The target is Mini-ribonuclease 3 from Cyanobacteriota.

Target sequence: MDPVQIRSLSLEALAYLGDAVWELHVRTRVLLPPRRLQWLHGDTVACVRASAQAKLATCLSPHLTVEEADWLRRGRNAGGTVPRRLDPATYRLATAFEALLGYLFLADRDRLGVILHLCDEFQHHHGPDTPSPEA

Starting nanobody, numbered sequentially along its chain: EVQLVESGGRLVRTGGSLRLSCAASGLNISTSYMSWFRQAPGKEREVVAKIYVLSGIAWHADFVKGRFTISRDNAKNTVYLQMNSLKPEDTAVYYCARFGLILGATYSHWGQGTQVTVSS

Structure prediction before any mutation:
Amino acid sequence: MDPVQIRSLSLEALAYLGDAVWELHVRTRVLLPPRRLQWLHGDTVACVRASAQAKLATCLSPHLTVEEADWLRRGRNAGGTVPRRLDPATYRLATAFEALLGYLFLADRDRLGVILHLCDEFQHHHGPDTPSPEA
Amino acid sequence: EVQLVESGGRLVRTGGSLRLSCAASGLNISTSYMSWFRQAPGKEREVVAKIYVLSGIAWHADFVKGRFTISRDNAKNTVYLQMNSLKPEDTAVYYCARFGLILGATYSHWGQGTQVTVSS
Repeated sequence: MDPVQIRSLSLEALAYLGDAVWELHVRTRVLLPPRRLQWLHGDTVACVRASAQAKLATCLSPHLTVEEADWLRRGRNAGGTVPRRLDPATYRLATAFEALLGYLFLADRDRLGVILHLCDEFQHHHGPDTPSPEA
Repeated sequence: EVQLVESGGRLVRTGGSLRLSCAASGLNISTSYMSWFRQAPGKEREVVAKIYVLSGIAWHADFVKGRFTISRDNAKNTVYLQMNSLKPEDTAVYYCARFGLILGATYSHWGQGTQVTVSS
């Protein structure tokens, strides 16, 4: 998808995509150590809930490019409907986080990887950085 | 093609200082996550320091904390490792690496390495 097409996507479309991106990342992360499927679901839900995403958006702010920060700002300022069970500020910031991930998935996969790695560090998933076997 | 080229490794005495450079070509590293690794003979490769280049926020392994400092110069597309108070245990090949994958996070690009030897 070229840059013009990506920038024509609505915030909601990018957040729709980013929800899947974050879910996939979290599910991949919680697979180790191997455990029963029911426990994987619980660990995944804790990481993907709106409050966790909102916290990550806040922590990411000093690490973002101008363009990336602009996506977070647009998400926070969106006027869409907020689910009744959620705090509006938390929901909007979580949506902004997802929109940023959706944007990076389409625009810059290497940068998406860096952002996801930072998110892992903010959620205290610190293993020692070790080199993968070279191809 | 992305290339990482380390330089600056040499023989130094215990207590000496050395600065390693990692020049990148084929991409702008300003949005990258960059690391220094080292590997001593018969040992596994280990992370020494890392930097999120855009923010400049860095991390250093406990065994080098206070002695080594990772830094960058975006104008030169280069990452550095300042190594002070060198010990014989710091003798290793030092590698520069760039993080590059989404799933199963790993380092996608590696330099050829530069040898650092610290004599007693």

All structures and outcomes here are computed predictions, not laboratory measurements.

## Round 1: Positions 99 and 100

Isoleucine in place of Phe99 and serine in place of Gly100, both in CDR3, yield a binder predicted to grip the target less firmly than the starting design. Neither version has a reliable pose, so contacts cannot explain the difference. The starting design remains the reference, the best design so far.

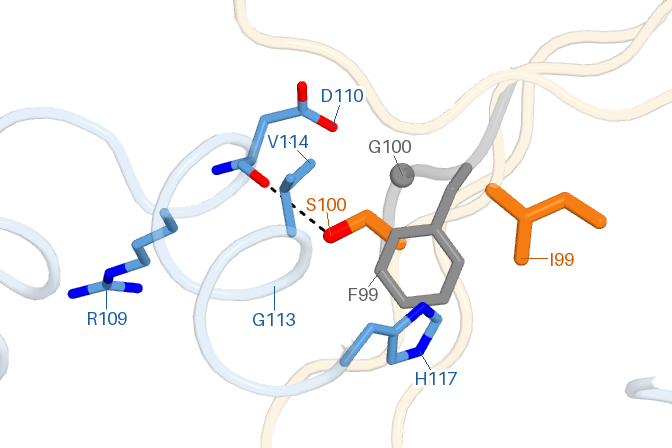
Binder mutations Ile99 and Ser100 with target Asp110, Val114 and His117, showing old side chains in gray, new ones in orange and target residues in blue. Each close-up shows one of several predicted models, with close polar atoms joined by dashes; only those that persist from model to model count as bonds in the text.

## Round 2: Position 101

Glycine in place of Leu101 in CDR3 leaves the predicted hold on the target tighter. The binder now adopts a defined pose, with Gly101 only grazing target Asp110 and Gly113. Removing the side chain may relieve crowding or let the loop bend more freely. This variant becomes the reference.

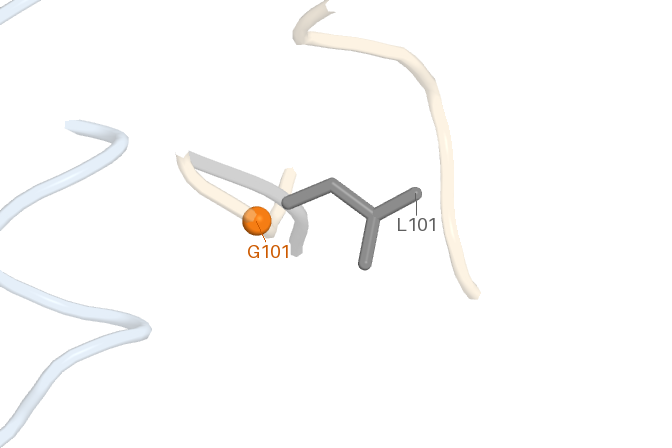
Glycine in place of binder Leu101, with no target residue close enough to draw.

## Round 3: Position 54

With aspartate in place of Leu54 in CDR2, the complex is predicted to form far less readily. The leucine rests against target Leu64 and Thr65, whereas the mutant cannot be placed reliably. A carboxylate is probably costly to strip of water against these uncharged residues.

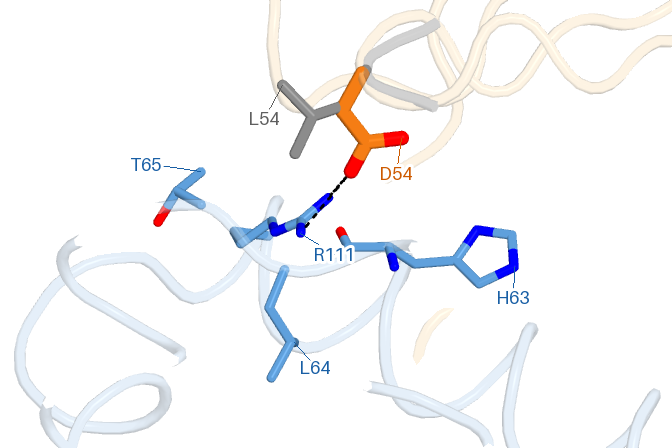
Aspartate in place of binder Leu54, with target His63, Leu64 and Thr65.

## Round 4: Positions 59 and 100

Arginine in place of Trp59 in CDR2 and lysine in place of Gly100 yield a binder expected to grip more firmly. The tryptophan lies along target Pro131, Ser132 and Pro133. In a shifted pose, the arginine instead forms a salt bridge with target Glu121 and a hydrogen bond to His126. Binder Lys100 meets target Asp110, and binder Lys50 gains a hydrogen bond to target His117. Both new positive charges find acidic partners, and the pair is carried forward.

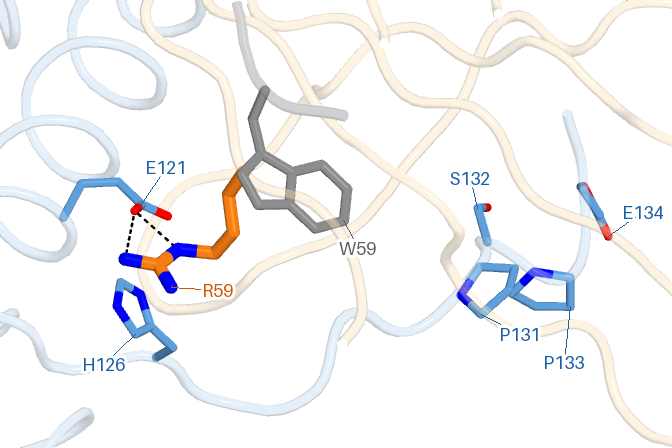
Arginine in place of binder Trp59, with target Glu121, His126 and Pro131 to Glu134.

## Round 5: Position 59

Tryptophan back in place of Arg59 loosens the predicted hold. The links to target Glu121 and His126 disappear, the indole finds no lasting partner, and binder Lys50 loses its bond to target His117. This single reversal shows that arginine contributes in the current reference, plausibly through charge pairing.

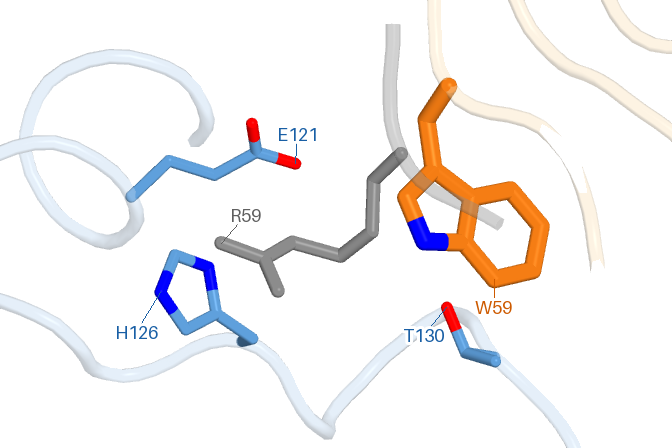
Tryptophan in place of binder Arg59, with target Glu121, His126 and Thr130.

## Round 6: Positions 33, 50 and 59

With leucine in place of Tyr33 in CDR1, aspartate in place of Lys50 in CDR2 and tryptophan in place of Arg59, the modelled complex forms less readily. As the pose shifts, position 33 keeps target His117 and exchanges Leu118 for Val114. Binder Lys50 pairs with target Glu121 and Asp129, whereas aspartate brings a like charge near Glu121. Repulsion is plausible, but Trp59 is unfavorable by itself, so the loss cannot be apportioned.

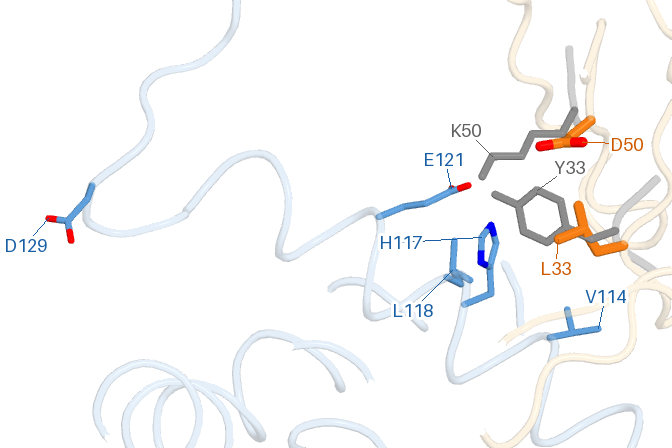
Binder mutations Leu33 and Asp50, with target Val114, His117, Glu121 and Asp129.

## Round 7: Positions 52, 55 and 59

Leucine in place of Tyr52, threonine in place of Ser55 and tryptophan in place of Arg59, all in CDR2, yield a binder predicted to grip far less firmly. No dependable pose remains. In the reference, Tyr52 lies against target Val114 and Leu118 and hydrogen-bonds to Arg111 and the His63 backbone, while binder Ser55 also bonds to His63. Disturbing this network may explain why the loss exceeds that from Trp59 alone.

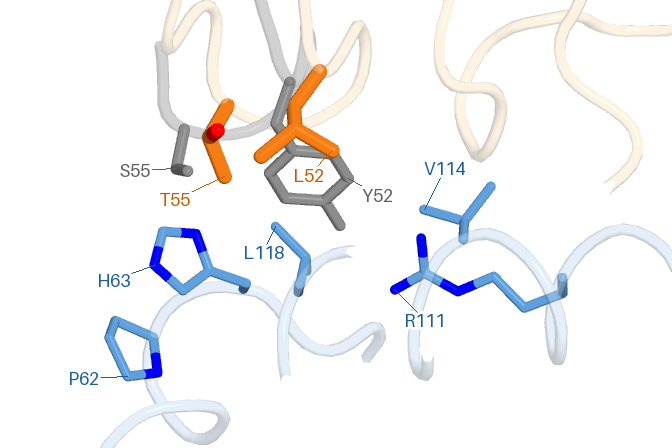
Binder mutations Leu52 and Thr55, with target His63, Arg111, Val114 and Leu118.

## Round 8: Position 55

Tyrosine in place of Ser55 leaves the computed hold far looser. Serine nestles against target His63 and hydrogen-bonds to it, but the mutant has no settled pose. Tyrosine carries its hydroxyl much farther from the backbone, on a rigid ring that probably fits poorly here.

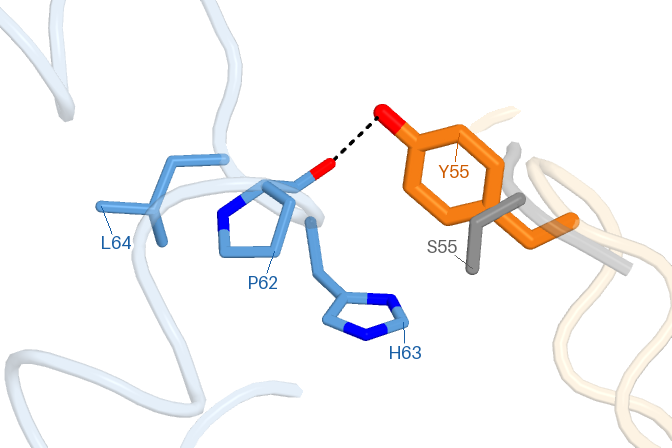
Tyrosine in place of binder Ser55, with target Pro62, His63 and Leu64.

## Round 9: Positions 33, 100 and 102

With leucine in place of Tyr33, glycine in place of Lys100 and tryptophan in place of Ile102 in CDR3, the complex is predicted to form far more readily. Where isoleucine touches only target Arg109, tryptophan also spans a hydrophobic patch of Val21, Leu24, Phe105, Leu112 and Leu116. Binder Leu33 sits on target Val114 and His117, and Gly100 largely withdraws from target Asp110.

The pose shifts, and binder Tyr52 trades its earlier hydrogen bonds for one to target Glu121. Burial of nonpolar surface and a better seating of the loops could both contribute, but no mutation is tested alone. All three enter the reference.

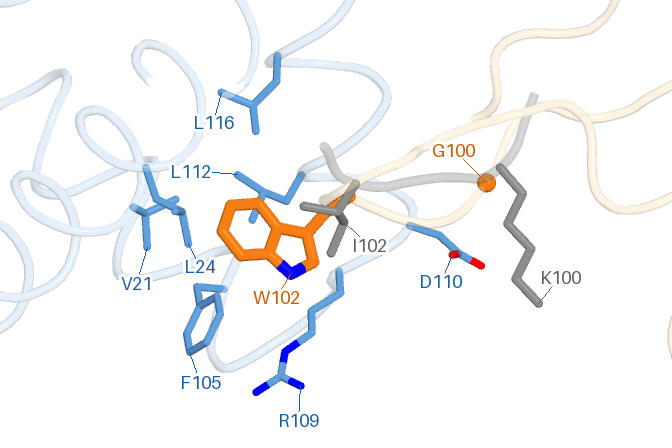
Binder mutations Trp102 and Gly100, with target Val21, Leu24, Phe105, Asp110, Leu112 and Leu116.

## Round 10: Positions 33 and 99

Glycine in place of Leu33 and histidine in place of Phe99 yield a binder expected to grip far less firmly. Leucine and phenylalanine together cover target Val114 and His117. Neither replacement keeps a stable contact and the binder takes a different pose, suggesting that this shared nonpolar cover anchors it on the helix.

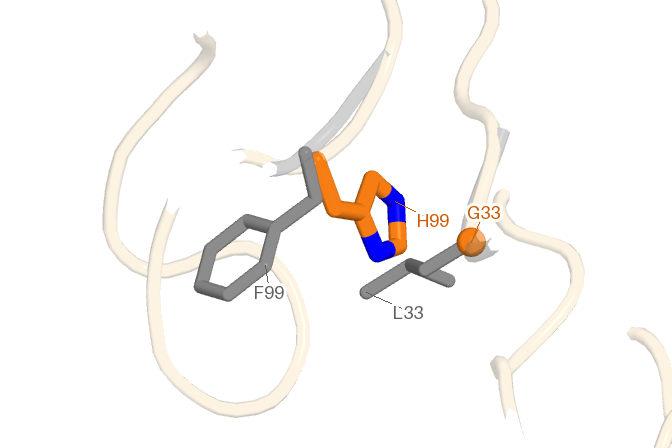
Binder mutations His99 and Gly33, with the old binder laid onto the new pose and no target residue near enough to draw.

## Round 11: Positions 50, 59 and 100

Methionine in place of Lys50, leucine in place of Arg59 and histidine in place of Gly100 leave the predicted hold far looser. The pose becomes uncertain. In the reference, Arg59 and Gly100 only brush the target, while Lys50 hydrogen-bonds to target His117 and pairs with Glu121. Methionine cannot replace these polar links, a likely cause of the loss, although crowding by binder His100 is also possible.

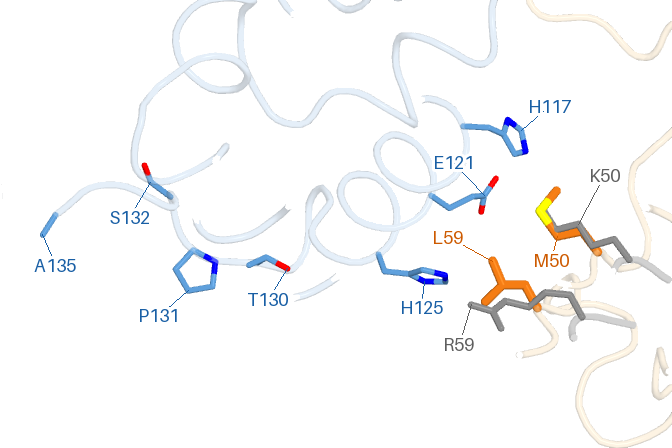
Binder mutations Leu59 and Met50, with target His117, Glu121 and Pro131.

## Round 12: Position 31

With aspartate in place of Thr31 in CDR1, the modelled complex forms about as readily. Both residues touch target Arg111 and hydrogen-bond to it through their backbone, which may explain the tolerance. The new charge near target Asp108 carries no evident net cost. The reference keeps threonine.

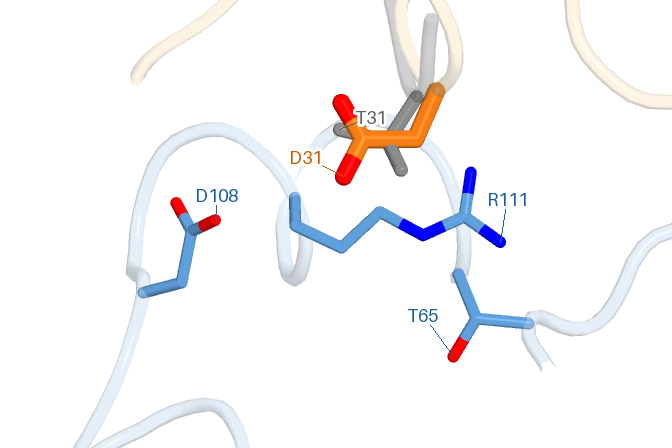
Aspartate in place of binder Thr31, with target Thr65, Asp108 and Arg111.

## Round 13: Positions 54, 59 and 102

Asparagine in place of Leu54, tryptophan in place of Arg59 and phenylalanine in place of Trp102 yield a binder predicted to grip about as firmly. The neutral amide replaces leucine's packing with hydrogen bonds to the backbone of target His63 and Leu64. Phenylalanine loses target Leu24 and Arg109 but covers the rest of the patch. Trp59 makes no lasting contact, which probably matters little now that arginine is scarcely engaged. The reference stands.

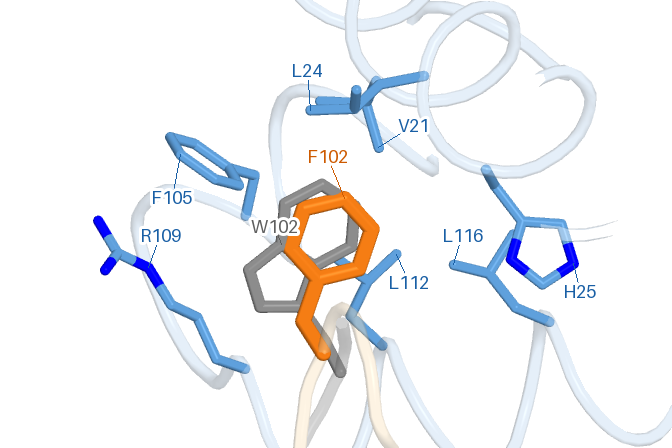
Phenylalanine in place of binder Trp102, with target Val21, Phe105, Leu112 and Leu116.

## Round 14: Positions 31 and 99

Methionine in place of Thr31 and leucine in place of Phe99 leave the computed hold much as it was. Despite a shift in pose, methionine keeps the backbone bond to target Arg111 and also reaches Thr65. Leucine gives up target Gly113 but retains Val114 and His117, so an aromatic ring seems dispensable. Neither mutation is kept.

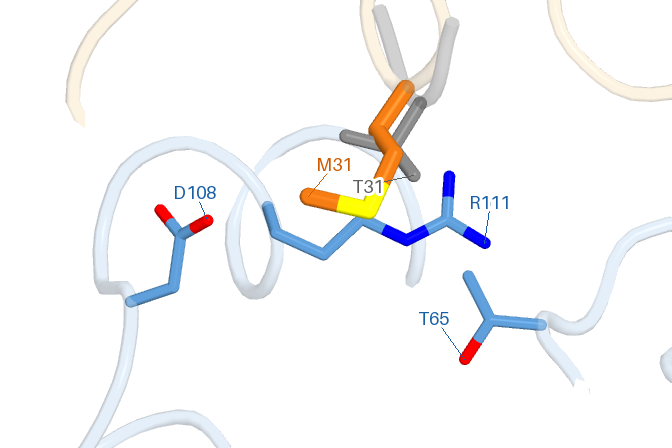
Methionine in place of binder Thr31, with target Thr65, Asp108 and Arg111.

## Round 15: Positions 55, 59 and 102

With histidine in place of Ser55, isoleucine in place of Arg59 and glycine in place of Trp102, the complex is expected to form about as readily. Histidine stays against target His63 and bonds to the Leu64 backbone, while isoleucine only skims Glu121. Glycine vacates the hydrophobic patch but makes a backbone-to-backbone hydrogen bond with target Arg109, and in the shifted pose binder Lys50 regains its salt bridge to target Asp129. These gains may offset the missing indole, though the contacts do not settle this. The reference is unchanged.

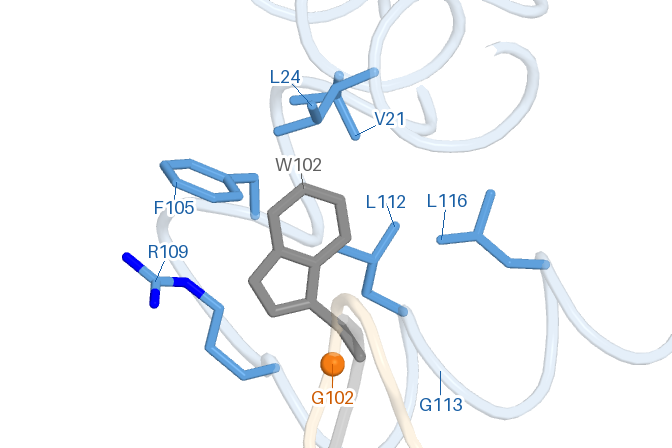
Glycine in place of binder Trp102, with target Val21, Phe105, Arg109 and Leu112.

## Round 16: Positions 31 and 102

Glutamine in place of Thr31 and tyrosine in place of Trp102 yield a binder whose predicted grip is about as firm. Glutamine preserves the backbone bond to target Arg111 and adds contact with Thr65. Tyrosine covers most of tryptophan's patch and hydrogen-bonds to the backbone of target Val21, apparently an adequate exchange. Neither is carried forward.

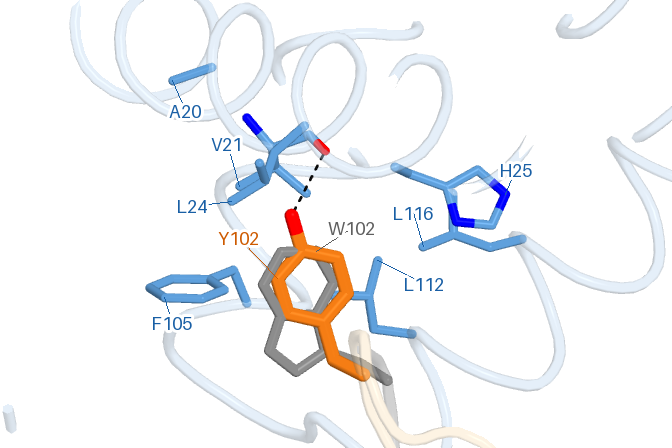
Tyrosine in place of binder Trp102, with target Val21, Phe105, Leu112 and Leu116.

## Round 17: Position 59

Isoleucine in place of Arg59 leaves the predicted hold essentially as it was. Arginine only grazes target Glu121, Pro131 and Ser132, and isoleucine only Glu121. Arginine stays, but its earlier value seems tied to a pose that lets it form a salt bridge.

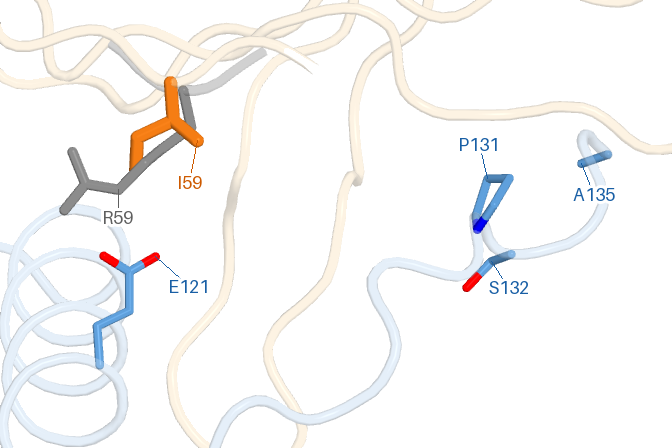
Isoleucine in place of binder Arg59, with target Glu121, Pro131 and Ser132.

## What the target favors

The best design is that of round 9, predicted to bind far better than the start. It differs from the start by Leu33, Arg59, Gly101 and Trp102.

Final sequence: EVQLVESGGRLVRTGGSLRLSCAASGLNISTSLMSWFRQAPGKEREVVAKIYVLSGIARHADFVKGRFTISRDNAKNTVYLQMNSLKPEDTAVYYCARFGGWLGATYSHWGQGTQVTVSS

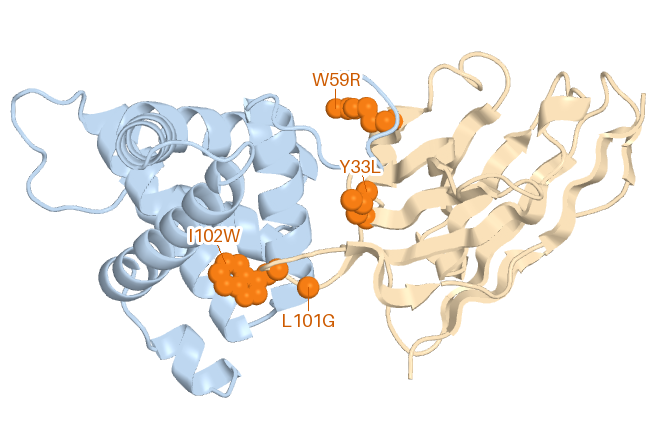
The whole final complex, with the target in pale blue, the binder in pale orange and side chains that differ from the start as orange spheres.

The predictions favor a binder seated on the target helix running from Arg109 to Glu121. Nonpolar side chains, leucine at 33 and phenylalanine or leucine at 99, cover target Val114 and His117. Polar links flank them: binder Lys50 and Tyr52 engage target Glu121, while binder Arg98 and the Gly101 backbone engage target Asp110. Serine at 55 suits target His63, and histidine is tolerated alongside other mutations.

An aromatic residue at binder position 102 fills the neighboring hydrophobic patch, although one combination does about as well with glycine. Position 31 accepts varied side chains, and arginine at 59 appears to help only when it can pair with target Glu121.

The predictions disfavor aspartate at 54, tyrosine at 55 and leucine at 101. On the less direct evidence of combined mutations, they also disfavor removing the positive charge at 50, replacing Tyr52 and Ser55 together, and stripping the nonpolar cover from 33 and 99.